# Designing a minibinder against a Bacteroidota four-helix bundle

The target is a four-helix bundle protein from Bacteroidota.

Target sequence: MTFEFSLKIIALSEELRAIHKYEMASQIFRSGTSIGANIMEAQNAESKADFIYKFKRSAKESDEFHYWLKLCEASDLHPNPSKEVHSELRSISLIISKIISSSKKG

Starting binder sequence: MSREELFEEFGELVLEAIQGFYGRFIEKGEDSLSPEEKEELIEAVEALEDFAELMEEEGLEELAEQARELARRIREVLRRQ

Co-folded model of the target and the binder:
């Protein structure tokens, strides 16, 4: 479980709640923490297809989390995510993509 | 907390997932692999080598070596088939 990344997601979610953006806070928390959770589940996958599926789910959550971050940046009424969070997400997405693309099914 | 430390933590999680899933094939010993299982292990070796290259590019040489060692162990299983 990626502890430090999760702490940054929690902090962003708390900032959004402090300015009453509860739905966005909830979506950021859910999608962000799901990235690592799906990778953790992959180690217990029952088949190669299930293993890759869990990585694909992680990639989907990464794309959704990225979308929410873009919305935060586009609005003067939301806290701006740190450049560090964007960099970490890009690095995380790159790792996930490498595993998926090395599969002939991915 | 530096970016490299956080990237390293996620890389460790991914490698752990790969080890957890594919480790049973390394430990099978005498069992023959189906053609499908062989193809899956070949793909796993390729994924691990791509992962190792990415880790090395990011300065995470220890993770890269761990990934290459896992790939080597999987190749040994394949050679015995």
């Amino acid at each position: 479980m990626t502890f430090e990344f999760s702490l940054k997601i929690i902090a962003l979610s708390e900032e959004l709640r402090a300015i009453h953006k509860y739905e966005m806070a909830s979506q950021i928390f859910r999608s962000g923490t799901s990235i690592g959770a799906n990778i953790m589940e992959a180690q217990n996958a029952e088949s190669k297809a299930d293993f890759i599926y869990k990585f694909k789910r992680s990639a989907k959550e990464s794309d959704e989390f990225h979308y929410w971050l873009k919305l935060c940046e586009a609005s003067d009424l939301h806290p701006n995510p740190s450049k560090e969070v964007h960099s970490e997400l890009r690095s995380i997405s790159l790792i996930i993509s490498k595993i998926i693309s090395s599969s002939k099914k991915g | 907390m530096s970016r490299e430390e956080l990237f390293e933590e996620f890389g460790e999680l991914v490698l752990e997932a790969i080890q957890g899933f594919y480790g049973r094939f390394i430990e099978k010993g005498e069992d023959s692999l189906s053609p499908e299982e062989k193809e899956e292990l070949i793909e796993a070796v390729e994924a691990l080598e791509d992962f190792a290259e990415l880790m090395e590019e990011e300065g995470l040489e220890e993770l890269a070596e761990q990934a290459r060692e896992l790939a080597r162990r999987i190749r040994e299983v394949l050679r015995r088939q």

Every structure and binding effect described here is a computer prediction, not a measurement.

## The first helix and its neighbors

Trial 1 puts aspartate in place of the binder's Glu9, and the predicted result is a gain in binding over the starting design. Glu9 lies against target Thr2 and Glu4, hydrogen-bonding to the latter's backbone. The shorter Asp9 gives up that bond and stays near the like charge of Glu4, but meets target Phe5 and forms a salt bridge with target Lys8. Binder Glu5 also pairs with that lysine, so better charge pairing may explain the gain. This variant becomes the template, the best design so far, on which further substitutions are made.

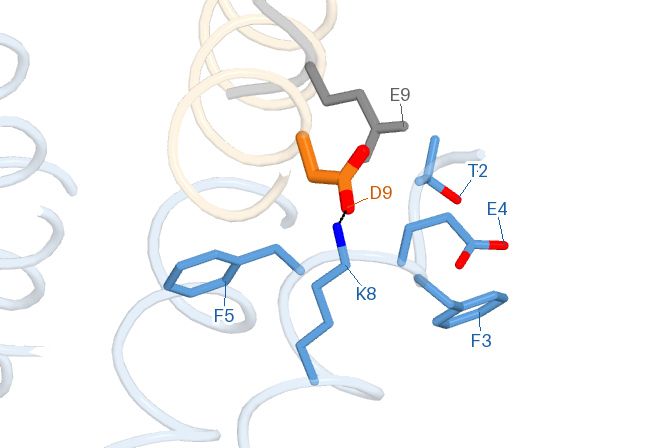
Aspartate in place of Glu9 near target Glu4, Phe5 and Lys8, with the old side chain gray, the new one orange and target residues blue. Only one of the repeated predictions is pictured each time, with dashes for its possible hydrogen bonds; only those that persist from model to model count as bonds in the text.

In trial 2, serine in place of Val14 and isoleucine in place of Ala47 likely make a much looser binder. Val14 nestles among target Phe55, Ile95 and Ile99, which the small, polar serine only grazes. Ile47, on the second helix, gains contact with target Ser102 and Ser103. Lost hydrophobic packing is a plausible cause, though this trial cannot separate the substitutions.

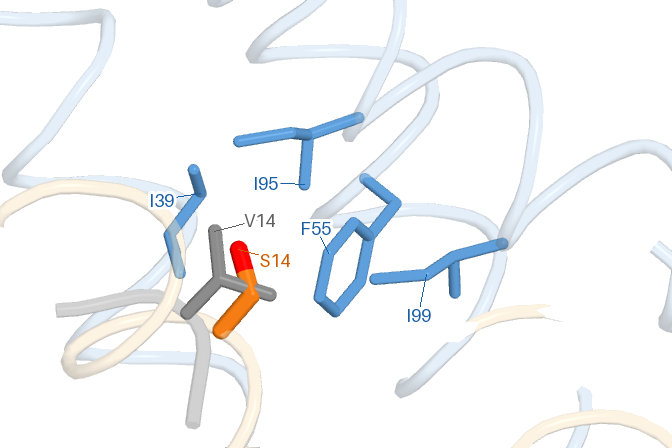
Serine in place of Val14, with target Ile39, Phe55, Ile95 and Ile99.

Trial 3 tests serine in place of Val14 alone, and the predicted effect is strongly unfavorable. The model cannot place this binder reliably on the target. The serine is therefore damaging by itself, probably because it leaves a hydrophobic hollow underfilled and buries a hydroxyl group there.

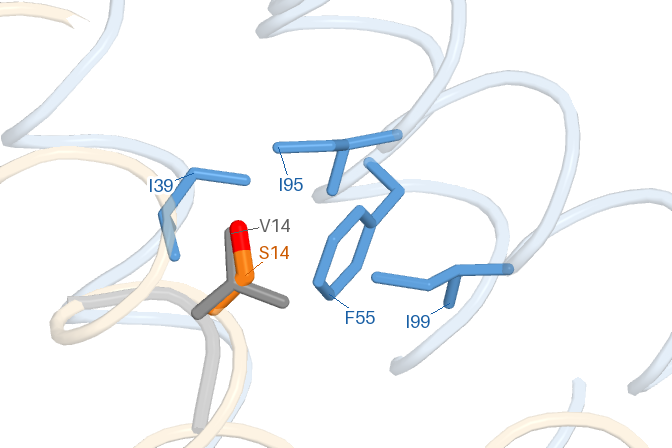
Serine in place of Val14, beside target Phe55, Ile95 and Ile99.

Trial 4 combines glutamine in place of Ser2, methionine in place of Val14 and valine in place of Ile18, and predicted affinity is far lower than the template's. No dependable binding arrangement emerges. Ser2 and Ile18 barely reach the target in the template, so suspicion falls on position 14. Methionine is hydrophobic, but may be too long for valine's space.

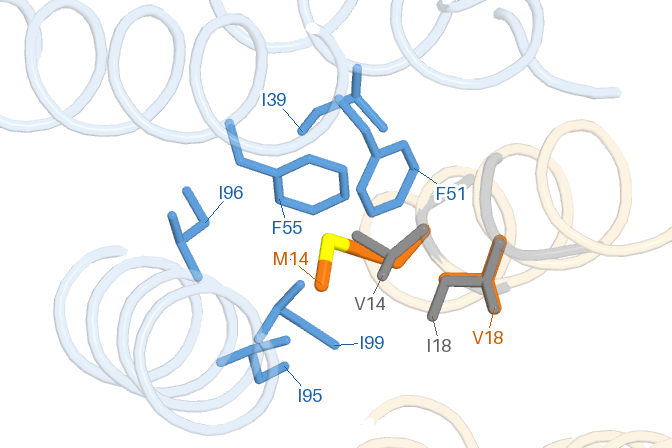
Methionine in place of Val14 and valine in place of Ile18, near target Phe51, Phe55, Ile95 and Ile99.

Trial 5 tries isoleucine in place of Leu13, histidine in place of Tyr22 and proline in place of Glu43, and modelled binding drops sharply. Position 13 keeps target Ile39 but loses Gly36 and Met40. Target Lys48 loses both its hydrogen bond with Tyr22 and its salt bridge with Glu43. Proline may also distort the second helix, and any of these changes could contribute.

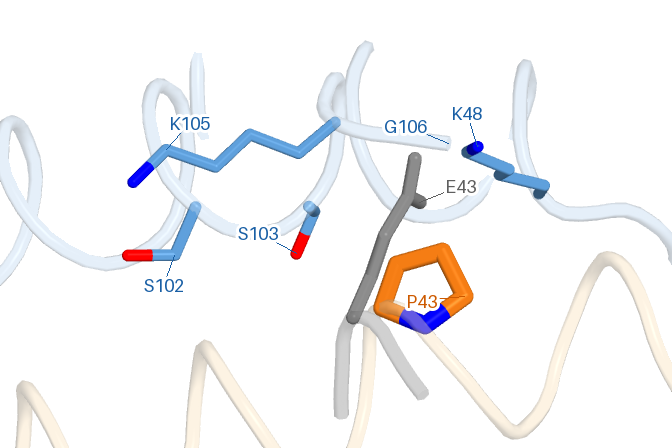
Proline in place of Glu43, with target Lys48, Ser103 and Lys105.

Trial 6 examines serine in place of Val14 with arginine in place of Glu46, and the prediction is a large loss. The complex has no reliable arrangement. Glu46 has no lasting target contact in the template, and the serine alone is enough for such a loss, so we learn little about arginine.

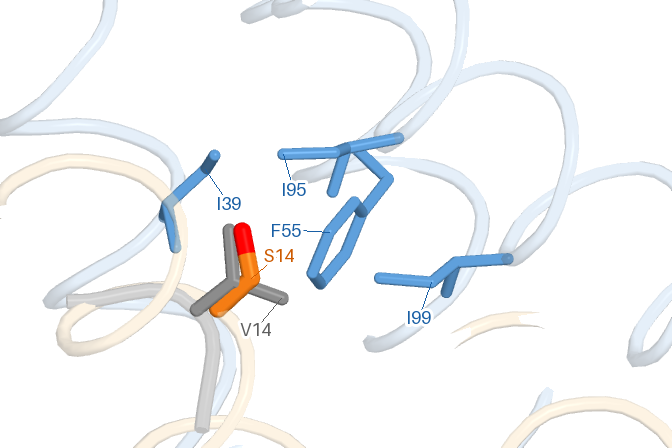
Serine in place of Val14, facing target Ile39, Phe55, Ile95 and Ile99.

In trial 7, leucine in place of Ala17 likely loosens binding greatly. Alanine's methyl group sits against target Ile39 and Gln43, and with leucine the model finds no convincing fit. The helix probably lies too close to the target here to admit a larger side chain.

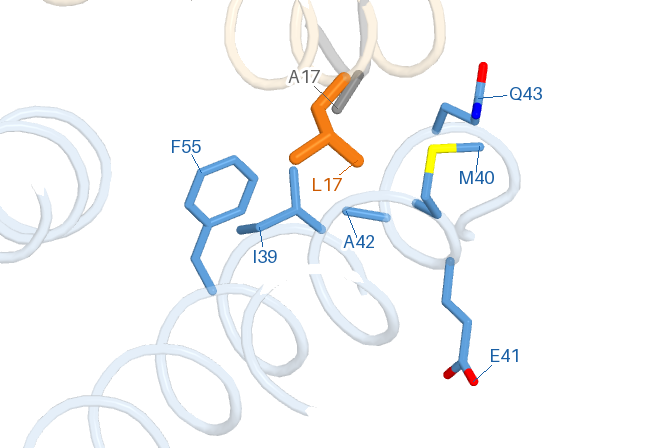
Leucine in place of Ala17, laid onto the template's pose near target Ile39, Gln43 and Phe55.

## The rim of the interface

Trial 8 puts isoleucine in place of Leu6, with a predicted effect that is about neutral. Both side chains rest on target Phe5, Glu88 and Ile92, while isoleucine trades target Lys8 for Glu4. Binder Glu5 loses its bonds to that lysine, and binder Arg3 gains a hydrogen bond to target Ser91. These exchanges appear to balance, and the template keeps leucine.

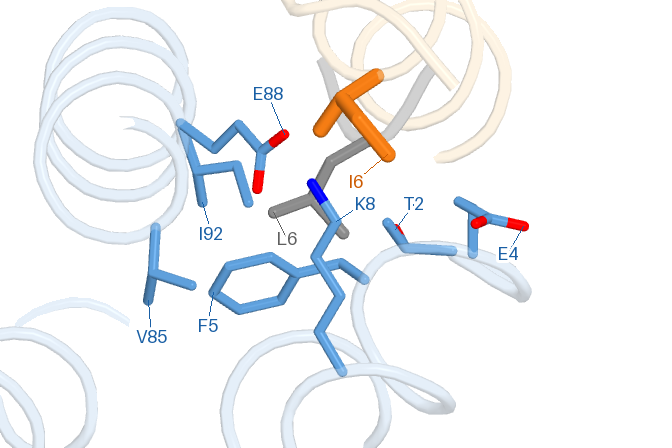
Isoleucine in place of Leu6, with target Glu4, Phe5, Lys8, Glu88 and Ile92.

With glutamine in place of Glu40 in trial 9, predicted affinity is similar to the template's. Either residue lies against target Lys48 without a salt bridge, suggesting that the charge matters little here. The substitution is not kept.

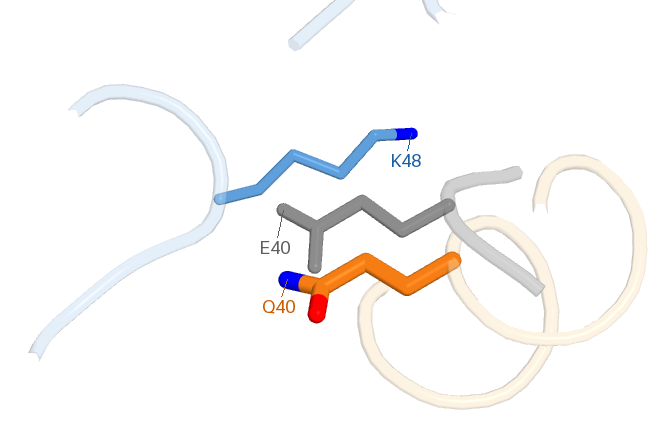
Glutamine in place of Glu40, beside target Lys48.

## The hydrophobic center and the flanking contacts

Trial 10 tries glutamate in place of Asp9, tryptophan in place of Phe10 and valine in place of Leu60, and modelled binding rises greatly. Trp10 keeps phenylalanine's contacts with target Phe5, Ile35, Ile39 and Ile92, leaves Ile95 and Ile96, and reaches Gly36. Glycine has no side chain, so it may offer room for the broader ring. Glu9 shifts toward target Met1 and Thr2, the salt bridges to target Lys8 disappear, and binder Met1 gains target Glu84 and Glu88. Position 60 stays off the interface.

Tryptophan is an appealing explanation, especially as Glu9 reverses an earlier gain, but nothing isolates it. All three substitutions enter the template.

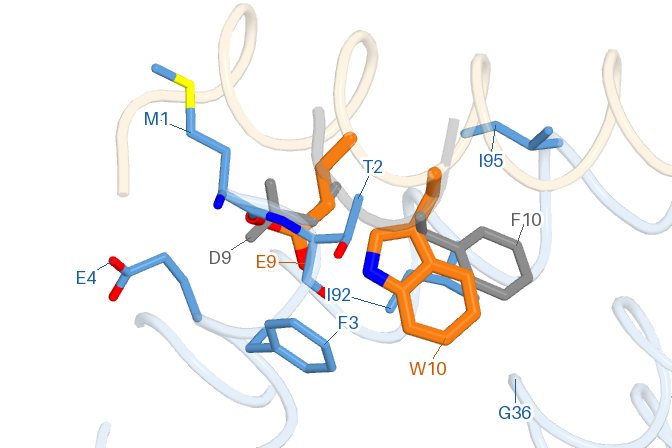
Tryptophan in place of Phe10 and glutamate in place of Asp9, with target Met1, Thr2, Gly36, Ile92 and Ile95.

Trial 11 examines isoleucine in place of both Leu6 and Ala47, and the predicted result is a gain. Ile6 keeps target Glu88 and Ile92 but loses Ser91. Whereas Ala47 only brushes target Ser102, Ile47 reaches Ile99, Ser102 and Ser103, apparently filling a gap beside the second helix. Ile6 was neutral earlier, which points toward Ile47, although that was a different template. Both are carried forward.

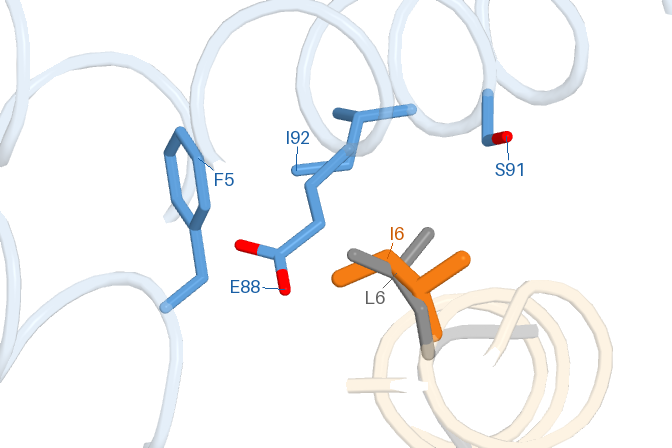
Isoleucine in place of Leu6, with target Phe5, Glu88, Ser91 and Ile92.

In trial 12, methionine in place of Glu9 and tyrosine in place of Leu54 likely make a far looser binder. In this template, Glu9 hydrogen-bonds to target Thr2 and the backbone of Glu4 and Phe5. Methionine's side chain cannot replace those bonds and touches only target Met1. Tyr54 keeps target Ile95 and Lys98 and adds Leu94, so the contacts implicate position 9 more, without clearing the tyrosine.

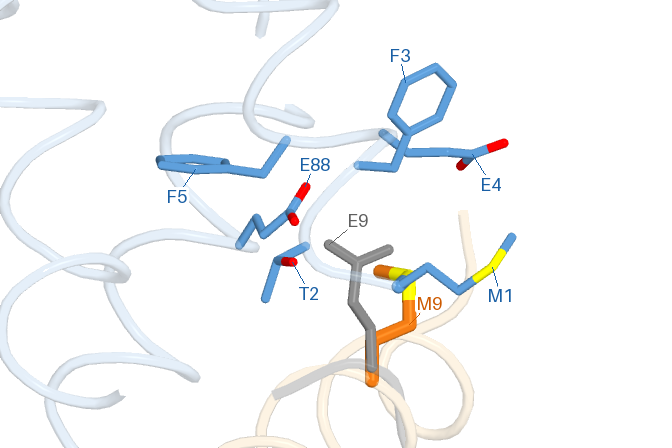
Methionine in place of Glu9, beside the target stretch from Met1 to Phe5.

Trial 13 puts leucine in place of both Phe7 and Trp10, and proline in place of Phe21, with a strongly unfavorable predicted effect. No trustworthy complex results. In the template, Phe7 covers target Ser91, Leu94 and Ile95, Trp10 sits in the hydrophobic center, and Phe21 spans target Gln43, Ala45, Ser47, Lys48 and Phe51. Removing all three aromatic side chains probably strips away much of the packing, though their shares are unknown.

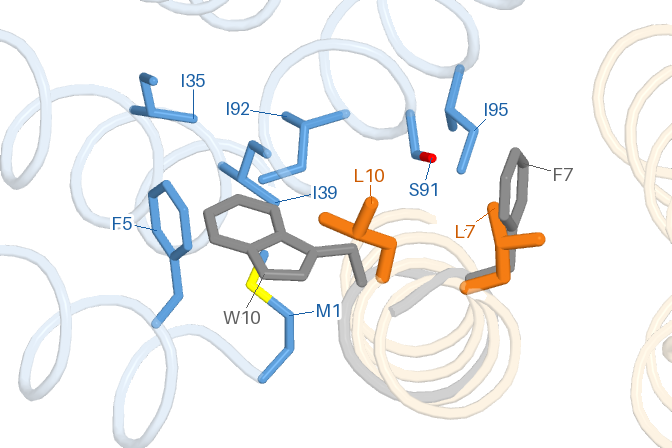
Leucine in place of Trp10 and Phe7, near target Phe5, Ile35, Ile39, Ile92 and Ile95.

## The helix ends and the exposed edges

Trial 14 combines asparagine in place of Ile18, histidine in place of Glu46 and asparagine in place of Asp50, and predicted affinity is lower. Asn18 still touches target Phe51, though a polar amide is a less natural partner for that ring. His46 loses faint contacts with target Lys105 and Gly106, while Asn50 preserves the hydrogen bond to target Ser102. Binder Phe21 also loses its backbone bond to target Gln43. No single cause stands out.

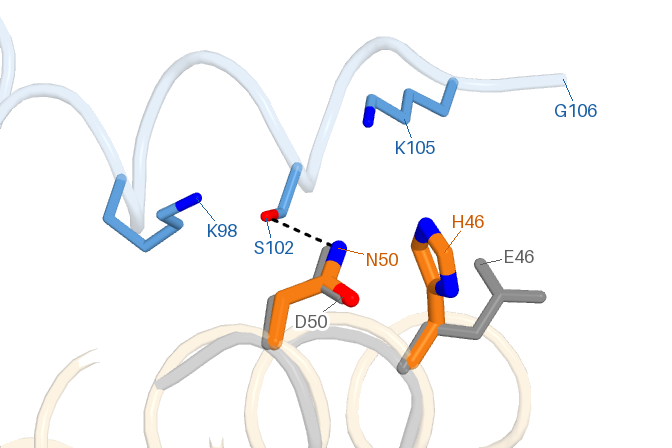
Asparagine in place of Asp50 and histidine in place of Glu46, with target Lys98, Ser102, Lys105 and Gly106.

Trial 15 tries tyrosine in place of Phe21 and proline in place of Tyr22, and binding drops in the model. Tyr21 retains most of phenylalanine's contacts and adds a hydrogen bond to the backbone of target Lys48. Pro22 loses target Phe51 and may strain the helix, making it the likelier cause.

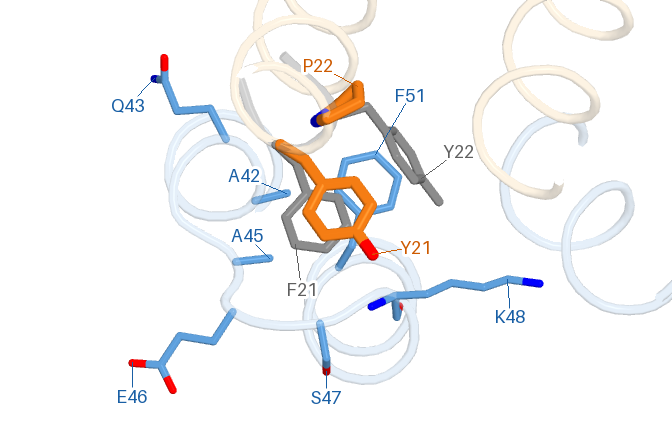
Tyrosine in place of Phe21 and proline in place of Tyr22, near target Gln43, Lys48 and Phe51.

Trial 16 examines proline in place of Glu9 with glycine in place of Ala17, and the prediction is a large loss. Pro9 touches target Thr2 but makes none of glutamate's hydrogen bonds. Gly17 gives up alanine's packing against target Ile39 and Phe55. Both residues also tend to destabilize helices, so folding and contacts may suffer together.

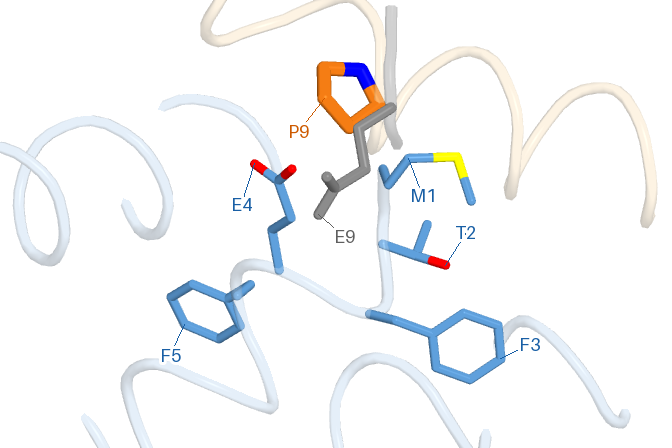
Proline in place of Glu9, with target Met1, Thr2, Phe3, Glu4 and Phe5.

In trial 17, aspartate in place of Glu12 likely leaves binding neither tighter nor looser. Both side chains merely skim target Met1, so the length of this one seems unimportant. The template stays unchanged.

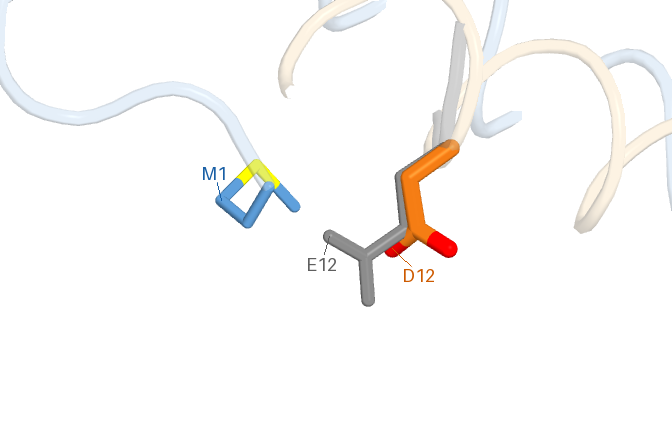
Aspartate in place of Glu12, near target Met1.

## The resulting design

The best design comes from trial 11 and is predicted to bind far better than the start, with a confidently modelled interface. It carries Ile6, Trp10, Ile47 and Val60, with position 9 back at glutamate.

Final binder sequence: MSREEIFEEWGELVLEAIQGFYGRFIEKGEDSLSPEEKEELIEAVEILEDFAELMEEEGVEELAEQARELARRIREVLRRQ

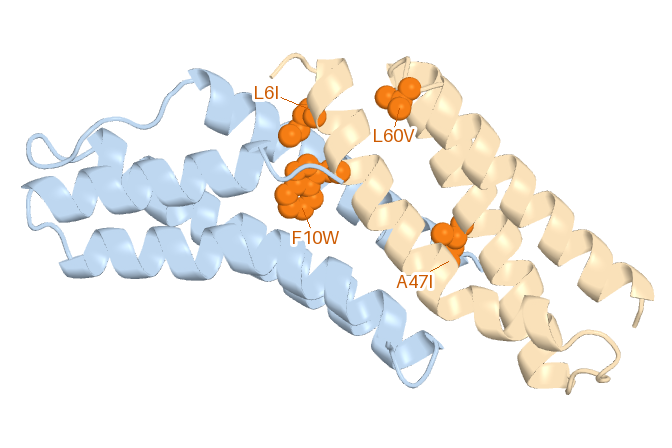
The final complex, with the target pale blue, the binder pale orange and side chains that differ from the start as orange spheres.

## What the target asks of a binder

The predictions favor a first helix whose hydrophobic side chains are matched in size to the target's surface. The clearest cases are compact Val14, against target Phe55, Ile95 and Ile99, and small Ala17, against target Ile39. Around them, the best design uses aromatic residues at binder positions 7, 10 and 21, with tryptophan at 10, and keeps Leu13, Ile18 and Tyr22. On the second helix, it extends the packing toward target Ile99 with Ile47.

At the edges, the favored designs have an acidic residue at position 9, which in the best one hydrogen-bonds to the target's N-terminal stretch, and Glu43 paired with target Lys48. Positions 6, 12 and 40 tolerate the conservative substitutions tried.

The predictions argue most directly against serine at 14 and a bulky side chain at 17. Methionine at 14, loss of the aromatic rings, and proline or glycine within the helices also look best avoided, though these were seen only alongside other substitutions.